Tuning a minibinder against Legionella single-stranded DNA-binding protein

A phenylalanine on one of the target's strands sat in the middle of this site, with other aromatic rings and several basic side chains around it. The target was the single-stranded DNA-binding protein of Legionella, and the binder was an 85-residue minibinder with two helices and three strands. All structures and outcomes here were computed, so they are plausible predictions that have not been checked by experiment.

Target sequence: MTASLNRVQLIGNLGADPKSIAGKDGQSFVTATLATNESFKQNDEWQTRVEWHQLVLFGKLTKVAEYLKKGSQVYLEGKLRSNQWTDNEGKPRQALSIVVSHIQLLSPPKSADESSNKTAEEHMAQMREMLQPDSEEIPF

Starting binder: DNELANAAARAIQEVLKELGVLKKYAIEAAFEYEEDGQEKAAVILRRKASKGKPPEDYAVIIPGMTEEQIYNKAYDIIEAIVKEN

Modelled complex:
């Protein structure tokens, strides 16, 4: 048994198409955002809390990302990593991300076969509201 | 521990200063990961938007190595990016 454990397991929906970031040496990696929802009742009214997670995918997982789209429901495993750097003005920056080790598509963002219920539409509506393309508020 | 990501970010900033393009680029994020037993840093380098040109992100991926080697690798990658722009 090790002295520590750093594992994350999530099921949620992607906030946008995964972004492939290419290098001049032919290497690339993928970033993405994932929404998870918590529903709770307060004052006889259902409320939803959305948590946004920053994902990074390296190596062979970058090819899996090609099958993922905005709104795709995924299961993932990974570990939390705190990333720190100094910006151009000499100020420290920090962001938290999940380095993905396993990711699996559970459900596409929408289907022409609408036997599914309102849960899928609720997730998509929340994701559309989060995804304002010209917003300067990036989660990290 | 983020020693490699910090070293990569510092090297990138020094290269940008040396090439005279520090105001045109920004480090948006830096990550550390392991691949095949090798530690690596992955940095997102953004060329900022300018008139008629939207912003563009480039990956700078640097394996664990000495600080001098990190600088030299960053220089080669960034010089190629700058020449493209």
């Amino acid at each position: 048994m090790t002295a520590s454990l750093n594992r994350v397991q999530l099921i949620g929906n992607l906030g946008a198409d995964p972004k492939s970031i290419a290098g001049k040496d032919g290497q690339s990696f993928v970033t993405a955002t994932l929404a998870t929802n918590e529903s709770f009742k307060q004052n006889d009214e259902w409320q939803t809390r959305v948590e946004w997670h920053q994902l990074v995918l390296f190596g062979k997982l970058t090819k899996v990302a090609e099958y993922l789209k905005k709104g795709s429901q995924v299961y993932l495993e990974g570990k939390l990593r705190s990333n720190q750097w100094t910006d151009n003005e000499g100020k420290p920056r920090q962001a938290l991300s999940i380095v993905v080790s396993h990711i699996q598509l559970l459900s596409p963002p929408k289907s022409a076969d609408e036997s599914s219920n309102k849960t899928a539409e609720e997730h998509m509506a929340q994701m559309r509201e989060m995804l304002q393309p010209d917003s300067e508020e990036i989660p990290f | 521990d983020n020693e490699l990501a910090n070293a990569a970010a510092r090297a990138i900033q020094e290269v940008l200063k040396e090439l005279g393009v520090l105001k045109k680029y920004a480090i948006e994020a830096a990550f550390e990961y392991e691949e095949d037993g090798q530690e690596k840093a992955a940095v997102i380098l953004r060329r900022k938007a300018s008139k008629g040109k939207p912003p563009e992100d480039y990956a700078v991926i640097i394996p664990g190595m000495t600080e001098e080697q990190i600088y030299n690798k960053a220089y080669d990658i960034i010089e190629a990016i700058v020449k493209e722009n």

Each design was compared with the parent sequence, meaning the best binder up to that point. Residues belong to the binder unless marked as the target's.

1. A42D put an acid on strand 2, where alanine had rested against target F29 and F58. This edit was predicted to strongly disfavor binding. No reliable bound arrangement emerged, probably because a carboxylate is both larger than a methyl group and costly to bury against aromatic rings.

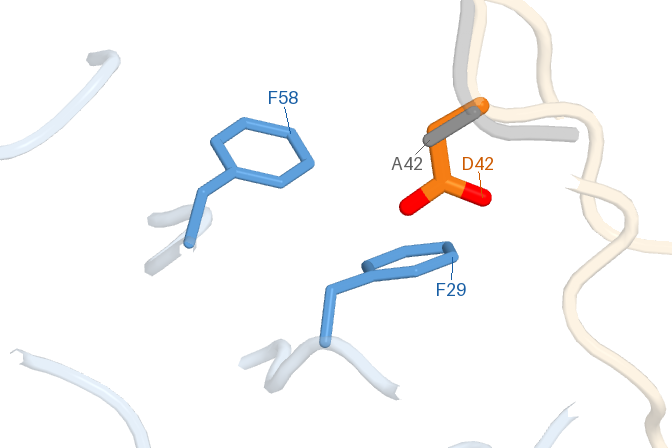
A42D overlaid on the parent pose, with the old side chain gray, the new one orange, and target F29 and F58 blue. These views use one predicted model apiece and draw its polar contacts as dashes; a bond that most other predictions lack is treated as absent in the text.

2. N2Q, K40H and E84G came together. N2 on helix 1 had hydrogen-bonded to the backbone of target S82, K40 had grazed target Q27, and E84 on helix 2 had formed a salt bridge with target K24. The variant was modelled as affinity-reducing. Q2 reached the backbones of target S82 and Q84, but H40 and G84 held no lasting contact. The lost salt bridge, or a flexible glycine in a helix, may have been responsible.

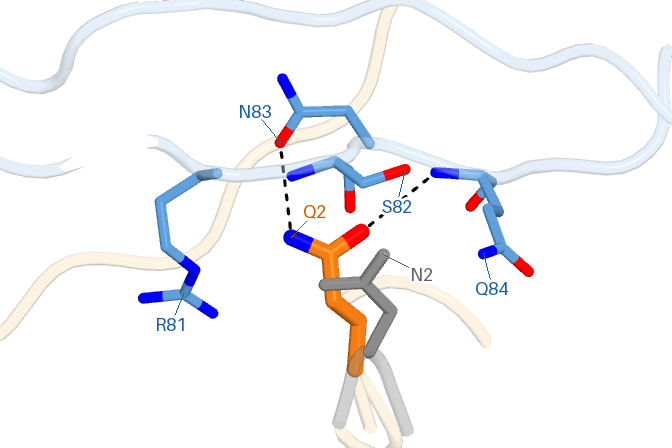
N2Q beside target R81, S82, N83 and Q84.

3. A42V added two methyl groups to the alanine facing target F29 and F58. Once it was introduced, the predicted interaction weakened sharply. The binder could not be placed with confidence. Since valine is nonpolar, this suggested that size alone was a problem here.

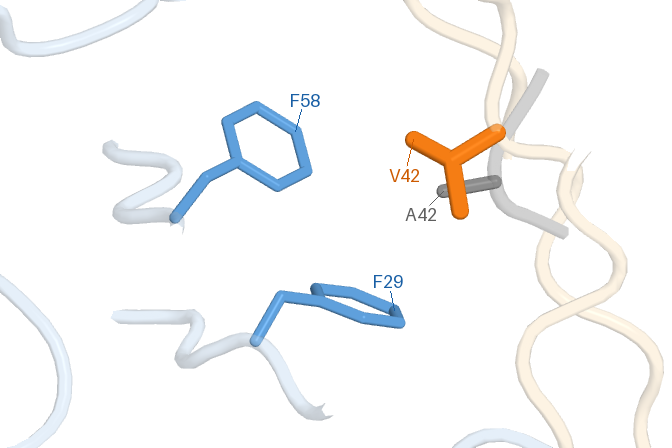
A42V with target F29 and F58.

4. D1K, A30Y and F31Y changed the free N-terminus and strand 1, where A30 had touched target W85 and F31 had nestled among target F29, V56, N83 and S97. Predicted binding suffered badly, and no convincing complex formed. Either a ring at position 30 or a buried hydroxyl at 31 could have crowded the interface.

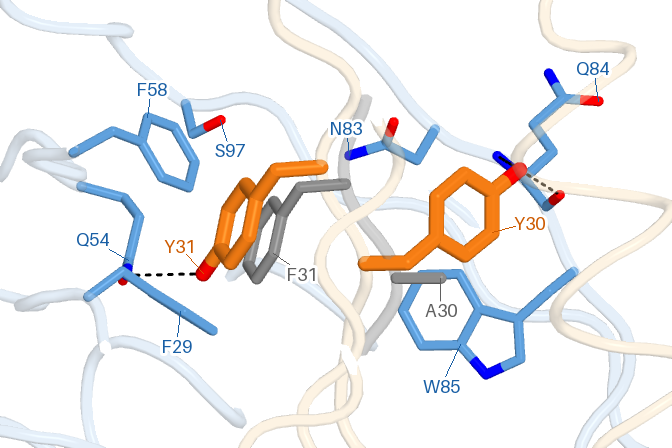
F31Y and A30Y among target F29, F58, N83, W85 and S97.

5. E35R reversed a charge on strand 1, at a residue that had only brushed target G59. The edit was computed to disfavor binding heavily, leaving the binder's position uncertain. So slight a contact did not explain the result, although repulsion from nearby target K60 was a possibility.

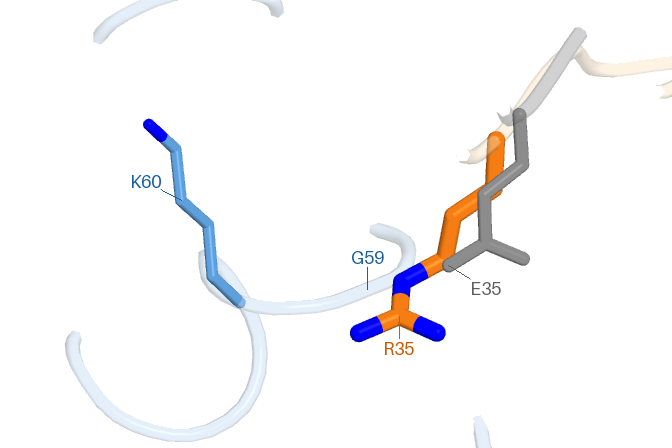
E35R overlaid on the parent pose near target G59 and K60.

6. N6H, Y25W and E84A were combined. N6 had lightly touched target Q84 and W85, the Y25 backbone had hydrogen-bonded to target N88, and E84 had paired with target K24. This variant reduced predicted affinity. H6 packed against target Q84 and bonded to its backbone, W25 kept the backbone bond, and Q13 traded a bond to target T86 for one to N88. The salt bridge vanished, as did packing of A59 on target A22 and I61 on target F29. As in design 2, losing E84 was a plausible but unisolated cause.

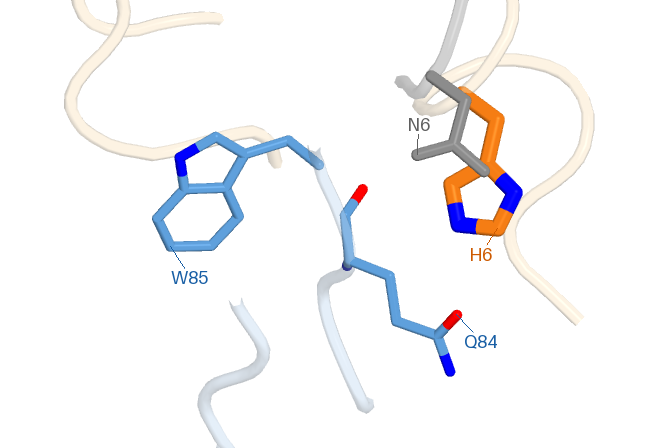
N6H next to target Q84 and W85.

7. I27S, E32W and A42F replaced an isoleucine lying on target W85, a glutamate paired with target R81, and the alanine against target F29 and F58. With these in place, the modelled interaction weakened drastically, and no dependable pose remained. Lost nonpolar packing, a lost charge pair and crowding at position 42 could each have contributed.

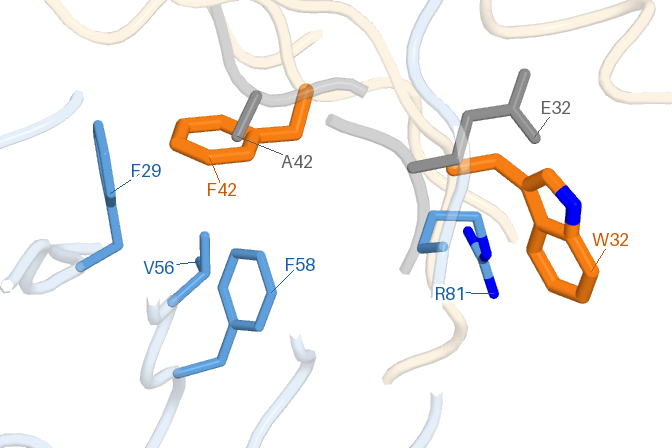
E32W and A42F with target F29, V56, F58 and R81.

8. Y25R, E32R and A59L altered the partners of target N88 and R81, along with a strand 3 alanine. A59 had fitted against target I21, A22 and F29, sharing a backbone hydrogen bond with that A22. Computed binding suffered severely, with no well-defined complex. Arginine at 32 may have repelled target R81, while leucine may have pushed the paired backbones apart.

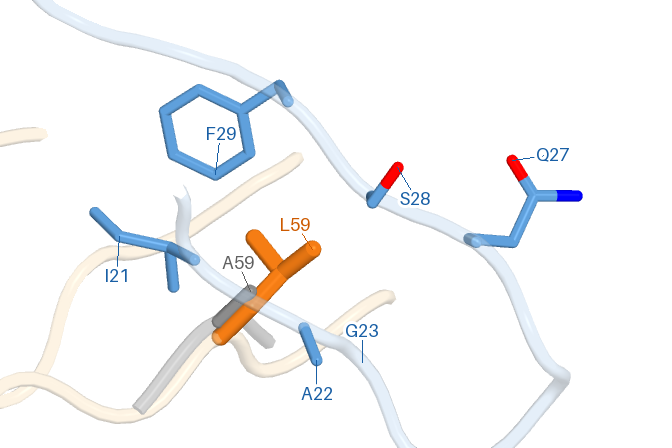
A59L amid target I21, A22, G23 and F29.

9. N6H, I44M and A59F changed a light contact with target Q84 and W85, plus two residues that had packed against target I21 and F29. Together they were predicted to greatly disfavor binding. The binder found no clear placement. A phenyl ring in an alanine's space seemed the likeliest cause, though the edits were not separated.

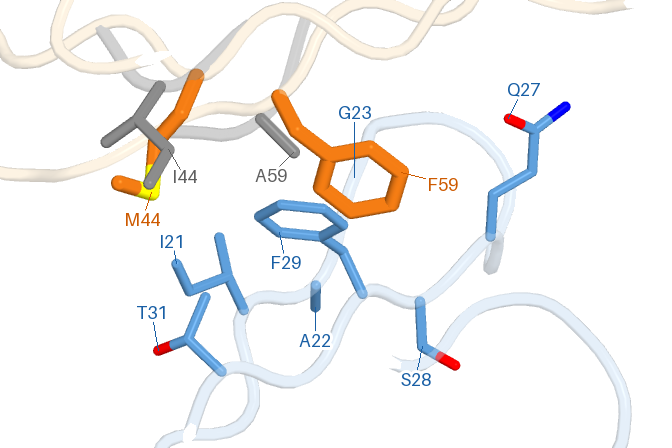
A59F and I44M near target I21, A22, F29 and T31.

10. A59V alone modestly enlarged the residue tucked against target I21, A22 and F29. The variant was strongly affinity-reducing in the model and gave no trustworthy pose. Apparently the backbones approached too closely here to admit even valine, which normally suits a strand.

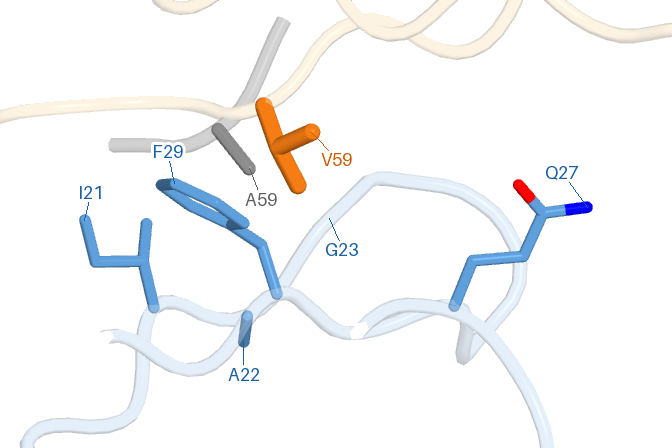
A59V facing target I21, A22 and F29.

11. N2K, A26Q and A42V affected the hydrogen bond to target S82, a glancing contact with target N88, and the packing on target F29 and F58. Once they were introduced, the predicted interaction weakened greatly, and the complex was poorly defined. A42V had done the same alone, so it probably sufficed.

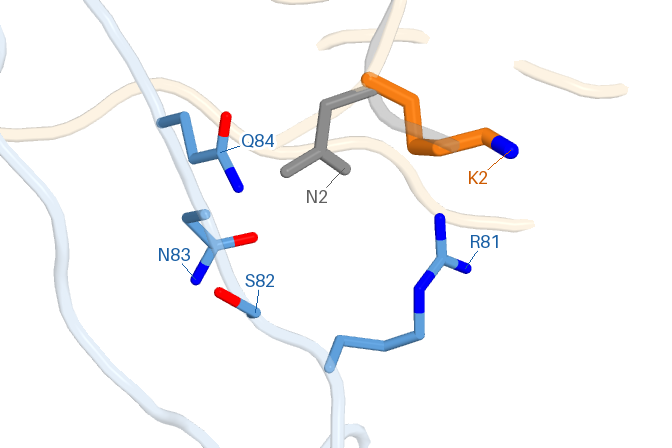
N2K overlaid on the parent pose beside target R81, S82, N83 and Q84.

12. A9N placed an amide on helix 1, where alanine had scarcely reached target W85. Predicted binding improved. N9 now packed against that tryptophan, suggesting that the longer side chain filled spare room at an edge where a polar group was tolerated. A9N was carried into the parent sequence.

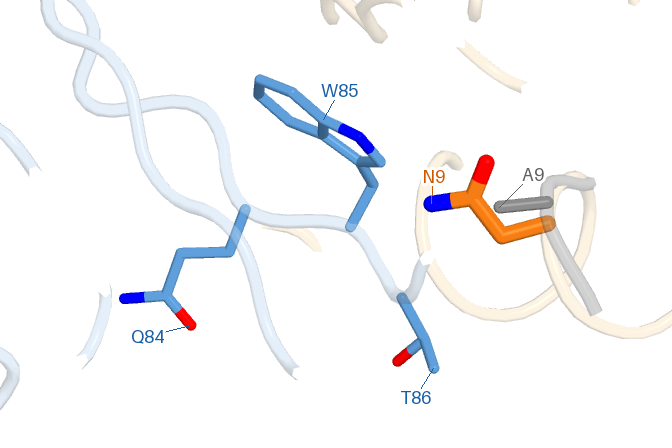
A9N alongside target Q84, W85 and T86.

13. D1S, Q13L and E56K came next. Only Q13, on helix 1, had engaged the target, through hydrogen bonds to the backbone of its T86 and D87. The set was predicted to favor binding. L13 packed against target N88, which also gained a bond to the I27 backbone, while N2 let go of target S82 and A30 of target W85. S1 and K56 made no stable contact. A better fit around target N88 may have helped, but so might the altered charge. All three edits were kept.

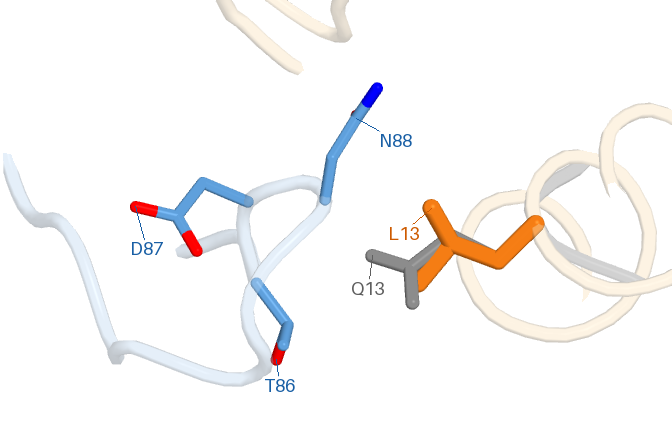
Q13L with target T86, D87 and N88.

14. Y33L removed a strand 1 ring that had lain against target F58. The variant was computed to reduce affinity steeply, and no credible pose was found. A branched leucine probably could not reproduce the reach and flat face of tyrosine.

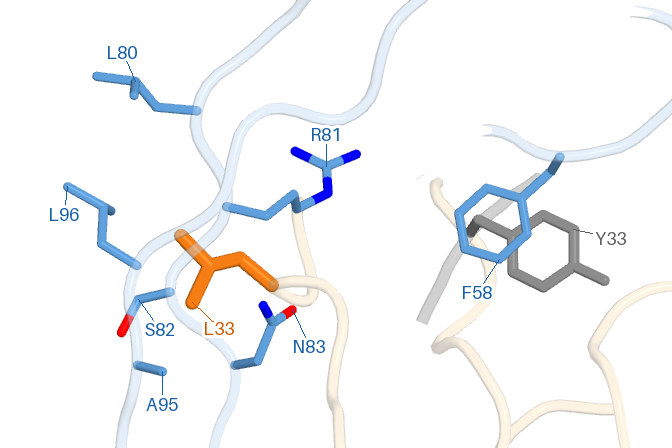
Y33L overlaid on the parent pose, with target F58, L80 and R81.

15. D57F replaced the strand 3 aspartate that had packed and formed a salt bridge with target K19. Once it was made, the modelled interaction weakened severely, with no settled arrangement. Binder R46 also lay near that lysine, so removing the acid may have left two positive charges uncompensated.

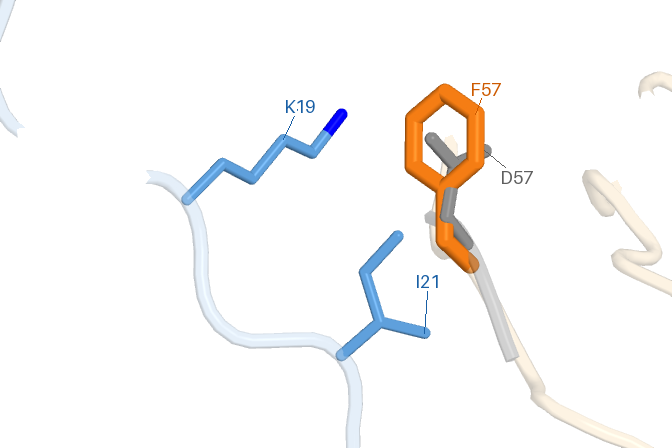
D57F beside target K19 and I21.

16. E28F, D57Q and Y58E changed the same aspartate and two marginal contacts, E28 with target W85 and Y58 with target I21, A22 and K24. Predicted binding suffered greatly. F28 reached P139 in the target's tail, but Q57 only skimmed target K19 and I21, and E58 stayed marginal. A42 lost target F58, A59 lost target I21, and R46 no longer sat near target K19. The missing salt bridge was again a reasonable suspect.

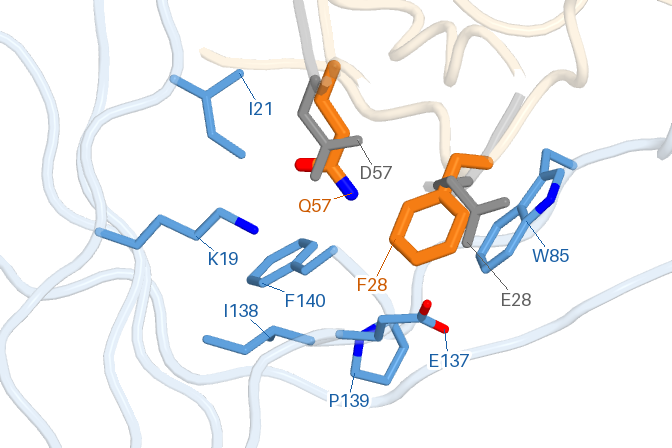
D57Q and E28F with target K19, I21, W85 and P139.

17. A59I put a larger, branched side chain at the alanine contacting target I21, A22 and F29. It was expected from the model to strongly disfavor binding. I59 still touched target I21 and F29, but the backbone bond to target A22 was gone. I61 also lost target S28 and F29, and A42 lost target F58. The extra bulk seemed to wedge the surfaces apart.

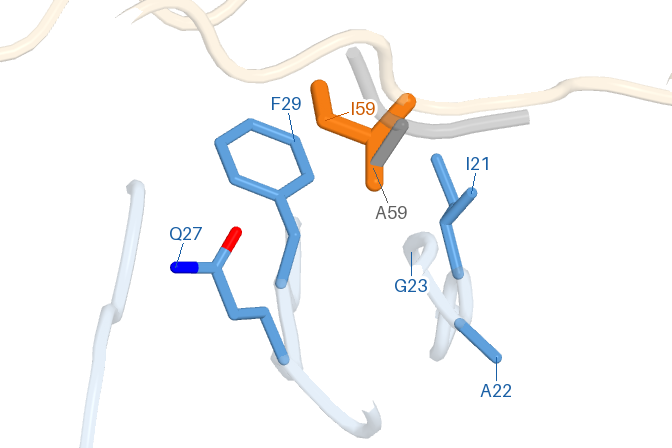
A59I among target I21, A22, G23, Q27 and F29.

18. E28I made a strand 1 residue nonpolar at the fringe of target W85. This was an affinity-reducing change in the prediction. I28 still hardly met that ring, where A30 took over packing from A29. D57 gained target I21 and I77 gained target K24, while A42 lost target F58 and A59 lost target I21. The binder may have shifted at the expense of its central contacts.

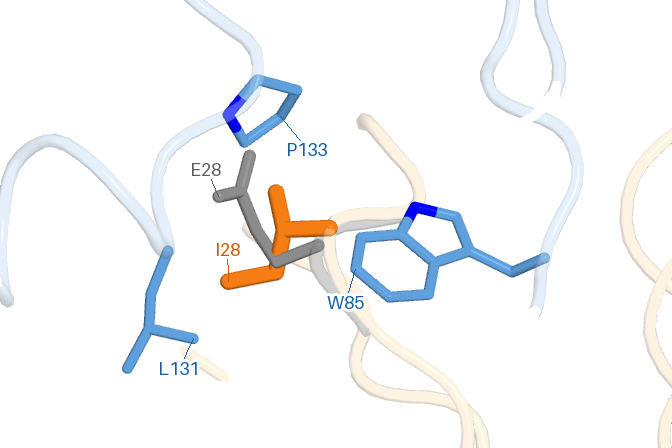
E28I with the parent laid onto the new pose, showing target W85, L131 and P133.

19. V43F enlarged a strand 2 residue that had made only faint contact with target F29. Once it was introduced, the predicted interaction strengthened. F43 itself remained peripheral, but I27 gained a backbone hydrogen bond to target W85, and A30 replaced A29 against that ring. The effect was probably indirect, perhaps through repacking within the binder. V43F was kept.

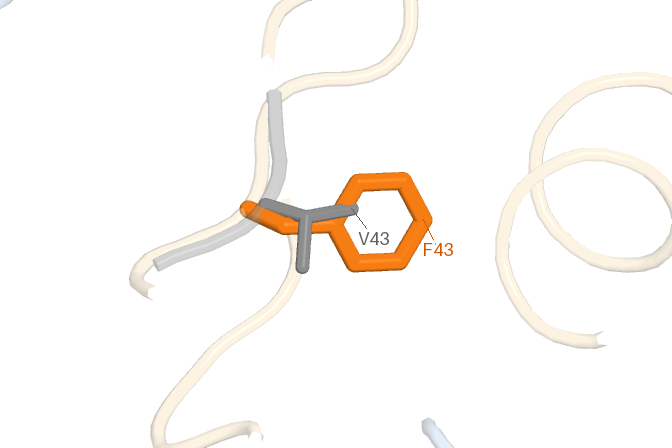
V43F, with no target residue close enough to be drawn.

Design 19 was the best overall. It carried D1S, A9N, Q13L, V43F and E56K, and its predicted binding was far better than that of the starting binder, with a confidently modelled interface.

Final binder: SNELANAANRAILEVLKELGVLKKYAIEAAFEYEEDGQEKAAFILRRKASKGKPPKDYAVIIPGMTEEQIYNKAYDIIEAIVKEN

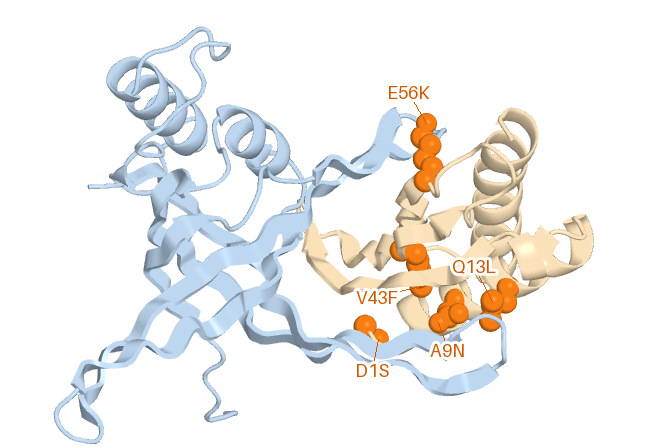
The whole final complex, with the target pale blue, the binder pale orange, and side chains that differ from the start as orange spheres.

For this target, the predictions favored a close, nonpolar fit over its I21, F29 and F58. That meant alanine at binder positions 42 and 59, where every replacement tried fared much worse, and an aromatic ring at 33. F31, I44 and I61 completed the patch, and the backbone of A59 paired with target A22.

Around that center, the predictions favored acids opposite the target's basic residues: D57 for target K19, E32 for target R81 and E84 for target K24. Only D57 was tested alone, so the other two were less certain. Glutamate was also preferred to arginine at 35, for unclear reasons.

Along target W85 to N88, the favored binder offered an amide at 9, nonpolar side chains at 13, 27 and 30, and backbone hydrogen bonds from 22, 25 and 27, with phenylalanine at 43 apparently helping from a distance. The changes to avoid, by these predictions, were added bulk at 42 or 59, loss of the ring at 33, removal or reversal of the interface acids, and a hydrophobic replacement for E28.